Mutating a minibinder against NADH-quinone oxidoreductase subunit C

The target is NADH-quinone oxidoreductase subunit C from Bacteroidota.

Target sequence: MADNTFLDTIKRSSIQDLISGVRGYANEFTLEVKPEHLHEVLKTLKQEFGFNYLADITGVDHYVDEGRFEVSYNIVALEHKQRLRVSTRIEESDPSVDSVVDIWGAANWFEREVYDMFGIIFNNHPDLRRMYMPEDFEYFPLRKEFPLLGIPGSIPLPEKDPPKEYN

Starting binder sequence: GPPDDLDPEERRVLERLRRRFREFVRYPRRRRYFLENRPHIYYYLVDPGYYRPEYFPGFDPYDFFYDR

Folding the sequences together gives this model.
């Protein structure tokens, strides 16, 4: 689905009011969703819009004071050949979202990888533990303050950038 | 190689994770960390042709994917 018809369908749907932003164009749309609405939006996208395939889950550390971490869900409605990204921003002070393993079983290990690398907690995950690093590893390797060279003995990072506008 | 009893979806997810781990260890200090401290993880994910269970008798790949 590469046209405005998909967005019009979303506008008429029950989740329209749960979406805080839309970016991109054509087949590369991203729906921005606040973390408290994420599980409901993703469940609706699977159950009512046919997004039955979870391609992956990725994390980003923007290294900003507000909305530091981003979690993105790359999903596909196979029947309609429609790709979609759903993205949420979460705070460093409470870096968590609800797990979506109950929606897609494929989420299990992807969520563990994001937890292992960024320290983002997936609430209600059935077996949330580190993937690559030892369970007692003190750091999250893809956070900006974790130096590529310092395991351990890292060099202090500079101050974070101020929050960025996202449209 | 990886356990043959993974279902097709599990295999797909594993292959995606292997690609992401290979990218993660392209940096030499990360690669050195895993080769020195967790070589079973490194070979299992990056180069399964060099993974030999007899070299890592305390590592069971089943425990990597499922309950400890």
């Amino acid at each position: 689905m590469a046209d405005n018809t998909f967005l019009d369908t979303i506008k008429r749907s029950s989740i329209q009011d749960l979406i805080s932003g839309v970016r991109g164009y054509a087949n590369e749309f991203t729906l921005e969703v606040k973390p408290e609405h994420l599980h409901e939006v993703l469940k609706t996208l699977k159950q009512e819009f046919g997004f039955n395939y979870l391609a992956d889950i990725t994390g980003v550390d923007h290294y900003v004071d507000e909305g530091r971490f981003e979690v993105s869900y790359n999903i596909v409605a196979l029947e309609h050949k429609q790709r979609l990204r759903v993205s949420t921003r979460i705070e460093e002070s409470d870096p968590s979202v609800d797990s979506v393993v109950d929606i897609w079983g494929a989420a299990n290990w992807f969520e563990r990888e994001v937890y292992d690398m960024f320290g983002i907690i997936f609430n209600n995950h059935p077996d949330l533990r580190r993937m690559y690093m030892p369970e007692d590893f003190e750091y999250f390797p893809l956070r900006k303050e974790f130096p590529l060279l310092g395991i351990p003995g890292s060099i202090p990072l500079p101050e974070k950038d101020p929050p960025k506008e996202y449209n | 190689g990886p356990p043959d009893d993974l279902d097709p979806e599990e295999r797909r997810v594993l292959e995606r994770l292997r690609r992401r781990f290979r990218e993660f260890v392209r940096y030499p200090r990360r690669r050195r960390y895993f080769l020195e401290n967790r070589p079973h993880i490194y070979y299992y994910l990056v180069d399964p042709g060099y993974y030999r269970p007899e070299y890592f008798p305390g590592f069971d790949p089943y425990d990597f994917f499922y309950d400890r």

All structures and binding effects here are computed predictions, and none has been measured.

Claim: the binder mutant R29->A is predicted to bind better than its parent, meaning the best design so far. Agree or disagree?

Prediction: Disagree; it is about equal. R29, in the binder's second helix, rests against target L149, while alanine only grazes L148, L149 and L157. The long, charged side chain apparently adds little beside these leucines. The starting design remains the parent.

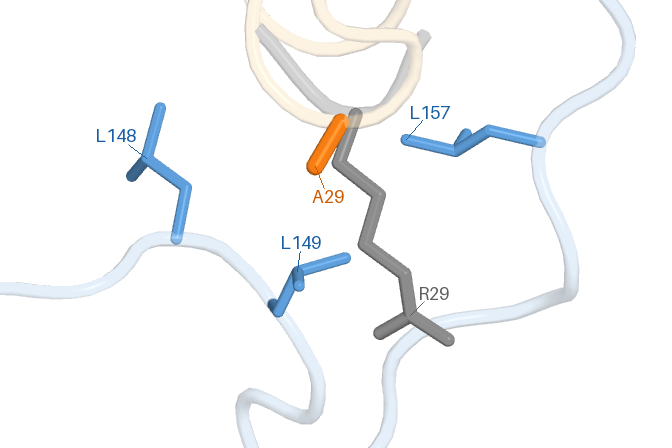
R29->A near target L148, L149 and L157, with the old side chain gray, the new one orange and target residues blue. These views use one predicted model apiece and draw its polar contacts as dashes; the text goes by what most predictions agree on, which may be fewer bonds.

Can the mutant with L6->E, E10->Q and R38->V out-bind the parent in the model?

Prediction: No, it falls far short. Binder position 6 loses its faint touch on target W109, though Q10 lies against that ring as E10 did. In a binder loop, R38 hydrogen bonds to the backbone of target Y132; valine packs against M133 and P134 but cannot make that bond. The pose shifts, and binder Y33 leaves target M133 and F137. The lost bond may matter, but no mutation is tested alone, and none is kept.

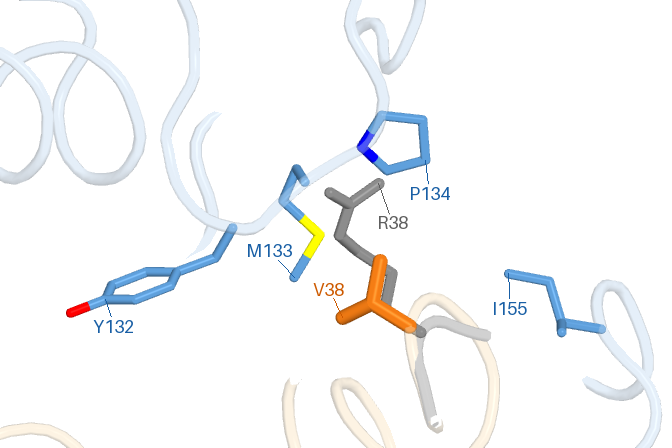
R38->V with target Y132, M133, P134 and I155, the old binder overlaid on the new pose.

Do V13->M, R38->T and D67->K together strengthen predicted binding?

Prediction: No, binding gets much weaker. The mutant cannot be placed on the target with confidence, so only the old contacts offer clues. V13, in the binder's first helix, nestles against target A106, W109 and F110, where methionine may be too long. Binder R38 is again replaced, and any relief from removing the negative D67 near target D127 does not compensate. The parent stays.

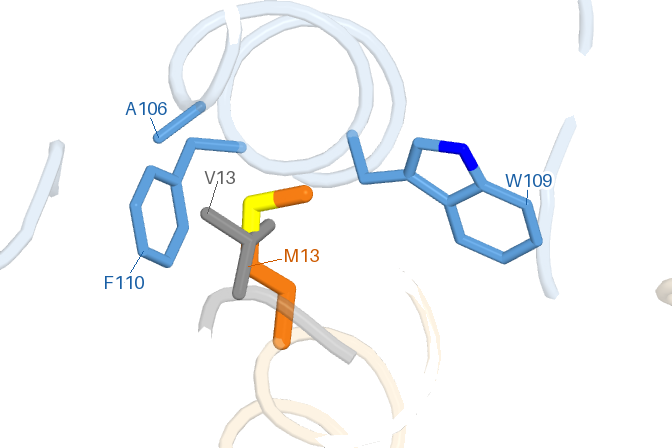
V13->M beside target A106, W109 and F110.

How does R29->A with Y55->R look for binding?

Prediction: Promising; binding improves. Binder A29 only brushes target L149 and G150, and loop position 55 has no lasting target contact as either residue. Binder D67 now packs against target D127. Since R29->A alone made little difference, the gain seems to need Y55->R, though the contacts do not show why. Both mutations pass into the new parent.

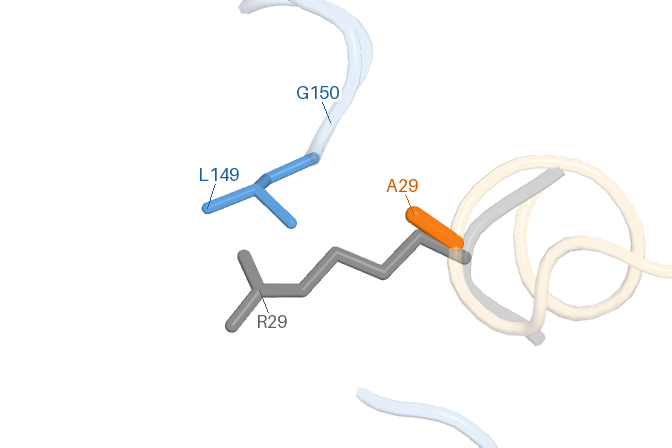
R29->A near target L149 and G150, the old binder overlaid on the new pose.

Predict the consequence of F65->L for target engagement.

Prediction: Probably stronger engagement. F65, in the binder's fourth helix, packs against target W109 and hydrogen bonds to it through its own backbone. Leucine keeps both interactions and, in a shifted pose, adds a backbone hydrogen bond to target R112. A smaller hydrophobic side chain may let the main chain settle closer. This mutant becomes the parent.

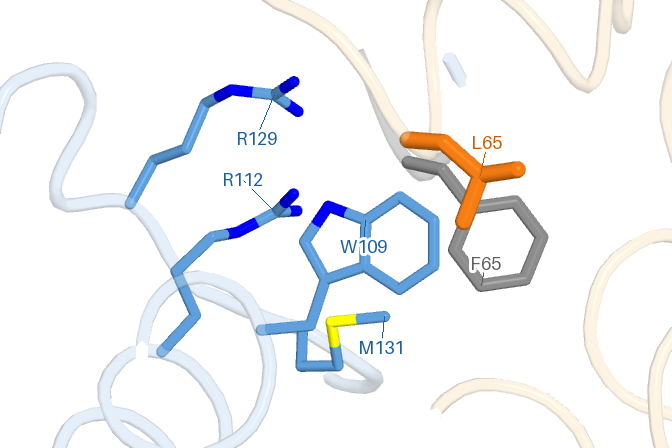
F65->L among target W109, R112, R129 and M131.

Tell me whether L6->Y, L17->N and F24->M leave the binder's predicted binding better or worse than the parent's.

Prediction: Much worse. No reliable pose emerges. In the parent, binder L6 hardly reaches the target, but L17 lies against target W109, F110 and E113, and F24 covers M117, P141 and L142. Polar asparagine in a largely hydrophobic site is a plausible culprit, as is losing the ring at 24, though the effects cannot be separated. The parent is retained.

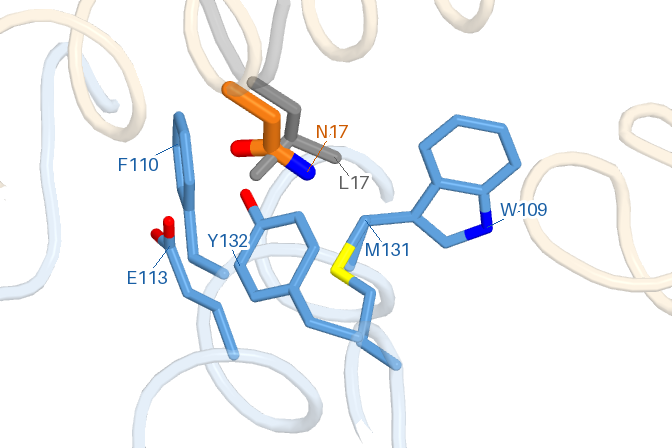
L17->N with target W109, F110, E113, M131 and Y132.

Claim: the mutant with Y33->Q and N37->S is predicted to be a better binder than the parent. Agree or disagree?

Prediction: Disagree; it binds worse. Y33, in the binder's second helix, packs against target M133 and F137, whereas glutamine finds no stable contact. Position 37 has none before or after. The pose moves and binder A29 meets target L149, which probably cannot replace an aromatic ring on a hydrophobic patch. Both mutations are dropped.

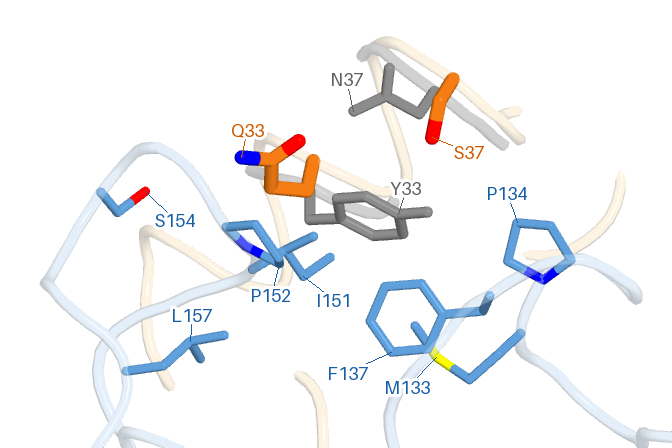
Y33->Q and N37->S near target M133, P134, F137 and neighboring residues.

Can the mutant with V13->A and F24->N out-bind the parent in the model?

Prediction: No, it falls well short. Binder A13 still touches target A106 and F110 but no longer W109, and N24 gives up the whole patch of M117, P141 and L142. The binder shifts, gaining some contacts through E9 and L14 while losing hydrogen bonds from R12 to target L54 and from L17 to target Y132. Both mutations strip hydrophobic surface from the first helix, which likely loosens its seating. The parent stands.

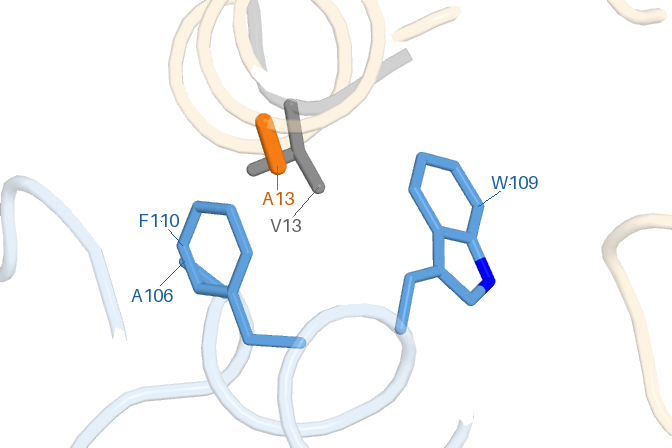
V13->A against target A106, W109 and F110.

Does F21->I strengthen the predicted binding of the binder to the target?

Prediction: No, binding gets far weaker. Either residue at this first-helix position packs against target Y132. Yet the pose changes, with binder Y33 reaching target P134 and binder D67 losing its backbone hydrogen bond to target D127. These changes hardly explain so large a loss; perhaps a flat ring fits against the tyrosine in a way that branched isoleucine cannot. F21 stays.

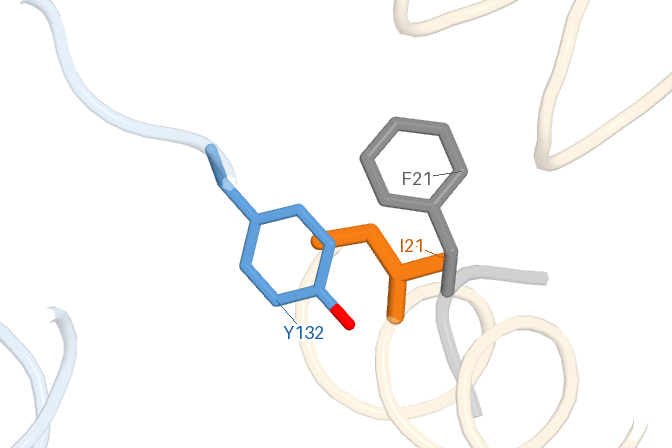
F21->I next to target Y132.

How does the combination of E10->I, D63->T and F64->I look for binding?

Prediction: Poor; binding deteriorates. Binder I10 still meets target W109, and T63 preserves the backbone hydrogen bond to target R129. I64 keeps its backbone bond to target R112 but loses the bond to R129 and the packing on M131 that F64 had. Next door, binder L65 loses its packing on W109 and its bond to R112. The disruption centers on position 64, suggesting without proving that its ring steadies the fourth helix. None of these is kept.

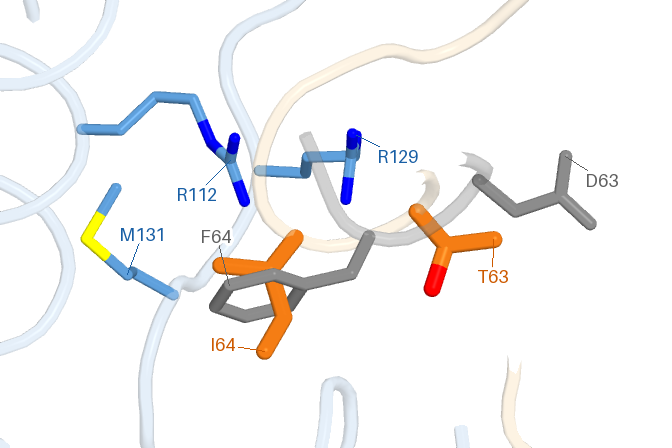
F64->I and D63->T with target R112, R129 and M131.

Predict the consequence of P3->D, D47->E and D60->T for target engagement.

Prediction: Probably stronger engagement. All three sit in binder loops and make no persistent target contact before or after. The binder's tail rearranges its contacts, however: D67 hydrogen bonds to target N108 and packs against P126, while R68 takes over from it the backbone bond to target D127. Binder R38 loses a bond to the backbone of target M133. The benefit looks indirect and cannot be assigned to one mutation. All three join the parent.

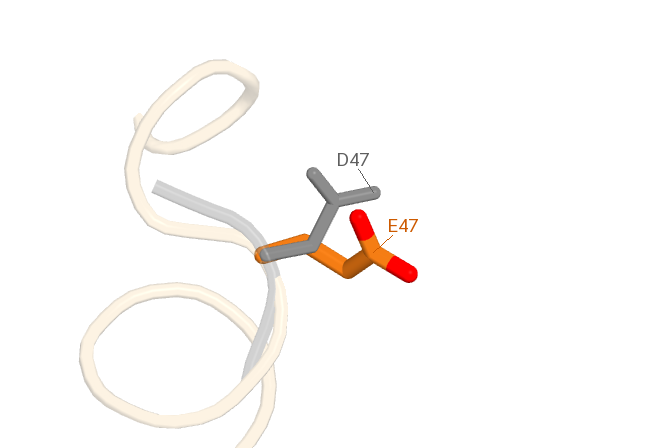
D47->E, with no target residue near enough to be drawn.

Tell me whether Y66->W leaves the binder's predicted binding better or worse than the parent's.

Prediction: Far worse. Y66, in the binder's tail, packs against target W109 and hydrogen bonds through its backbone to target R129. Tryptophan keeps the packing but not the bond. The first helix is disturbed too, as binder L17 loses its contacts with target W109 and Y132 and picks up M131. The site seems to need more than just an aromatic ring. Y66 is retained.

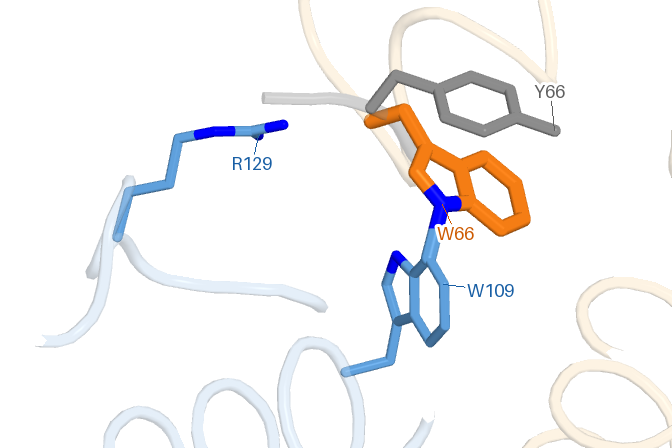
Y66->W with target W109 and R129.

Claim: the mutant with R12->I, V13->I and R16->S is predicted to be a better binder than the parent. Agree or disagree?

Prediction: Disagree; it binds much worse. Binder R12 hydrogen bonds to target Y53 and the backbone of L54 and A55, whereas isoleucine merely skims Y53. S16 still touches target F110 but forfeits the salt bridge from R16 to target D56, and I13 loses contact with F110. Removing the arginines' polar links to this target strand is a likely cause, although I13 may contribute. The parent is unchanged.

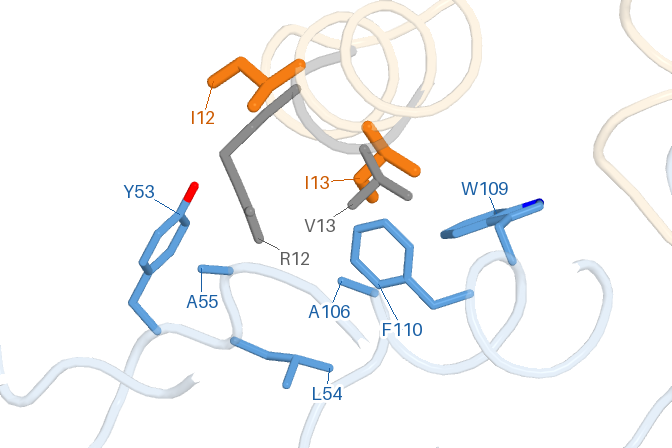
V13->I and R12->I with target Y53, L54, A55, A106, W109 and F110.

Can the mutant with P28->A and Y66->F out-bind the parent in the model?

Prediction: No, it trails by a wide margin. Binder position 28 stays clear of the target. F66, like W66, packs against target W109 but lacks the backbone bond to R129, and the binder's L65, D67 and R68 each lose a contact. Neither replacement has tyrosine's hydroxyl, which may help position the tail, though losing the rigid proline could also matter here. Neither mutation is carried forward.

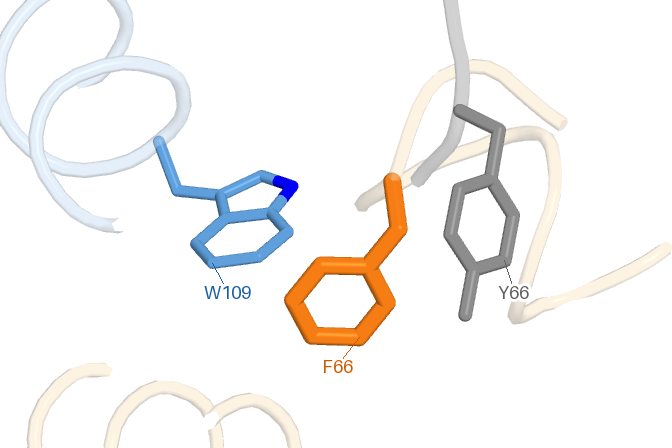
Y66->F beside target W109.

Do R20->W and I41->Y together strengthen predicted binding?

Prediction: No, binding weakens sharply. The mutant has no trustworthy pose. In the parent, R20 of the binder's first helix forms salt bridges with target D56 and E113 and hydrogen bonds to the backbone of I57. Bulky, uncharged tryptophan seems ill suited to that acidic site. Binder I41 only grazes target Y132, but a larger tyrosine could add crowding. The parent stays.

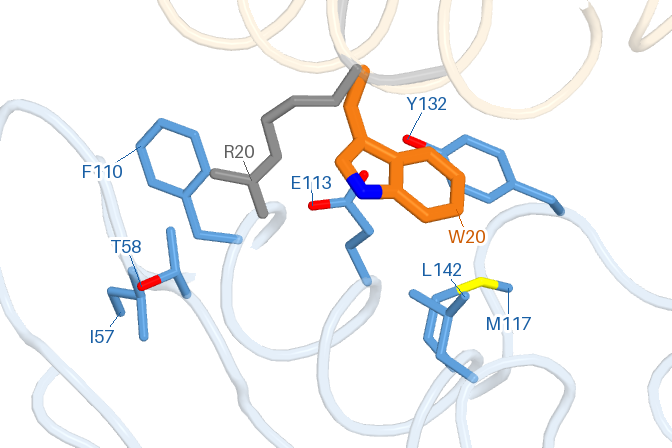
R20->W with target I57, F110, E113, Y132 and neighbors, the mutant overlaid on the earlier design's pose.

How does Y27->V look for binding?

Prediction: Unremarkable, with binding about unchanged. Y27, in a binder loop, leans on target L148, and valine makes no lasting contact. Together with R29->A, this suggests that the target's L148 and L149 contribute little. The parent keeps Y27.

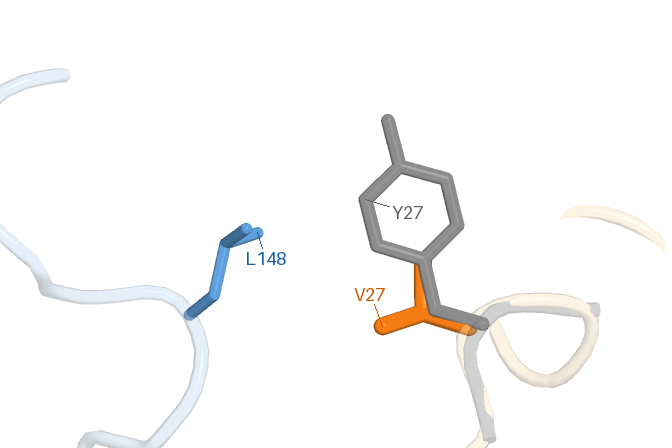
Y27->V near target L148.

Predict the consequence of L45->A and L65->A for target engagement.

Prediction: Probably much weaker engagement. L45, in the binder's third helix, packs against target Y132, while L65 engages W109 and R112. Neither alanine holds a contact. The pose shifts, and binder D63 and F64 lose backbone bonds to target R129 and R112, respectively. Leucine improves on phenylalanine at 65 in the model, but alanine may be too small, and the loss at 45 may share the blame. Both mutations are discarded.

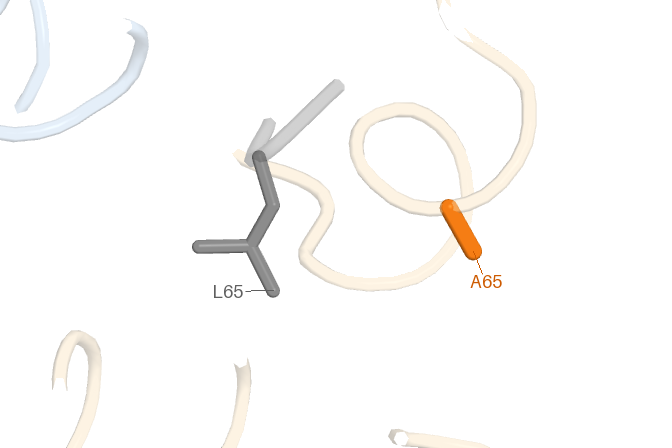
L65->A, the old binder overlaid on the new pose, with no target residue near enough to be drawn.

The best design overall carries P3->D, R29->A, D47->E, Y55->R, D60->T and F65->L. It has a confidently modelled interface and is predicted to bind far better than the start.

Final binder sequence: GPDDDLDPEERRVLERLRRRFREFVRYPARRRYFLENRPHIYYYLVEPGYYRPERFPGFTPYDFLYDR

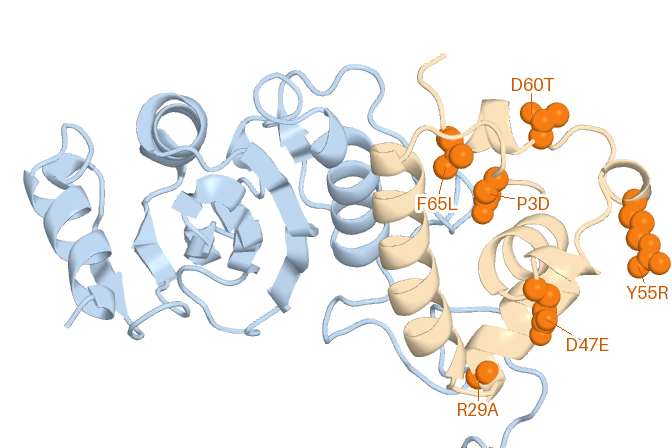
The final complex, with the target pale blue, the binder pale orange and side chains that differ from the start as orange spheres.

The predictions favor a binder whose first helix combines charge with hydrophobic fit. That means arginines at 12, 16 and 20 facing the target's Y53 to I57 stretch and E113, V13 and L17 against target W109 and F110, and phenylalanines at 21 and 24 for target Y132 and the patch around M117. Binder Y33, R38 and L45 appear to secure the target loop from Y132 to F137. Near the binder's end, the predictions favor F64, leucine at 65 and tyrosine at 66, whose backbones bond to target W109, R112 and R129. Support is most direct for F21, L65 and Y66, since most other positions change only in groups.

The predictions argue against shrinking the hydrophobic anchors or making them polar, removing the interface arginines, and assuming that similar side chains are interchangeable at 21 or 66. Binder positions 27 and 29 look tolerant, and loops away from the target are worth varying, since changes there accompany gains in predicted binding.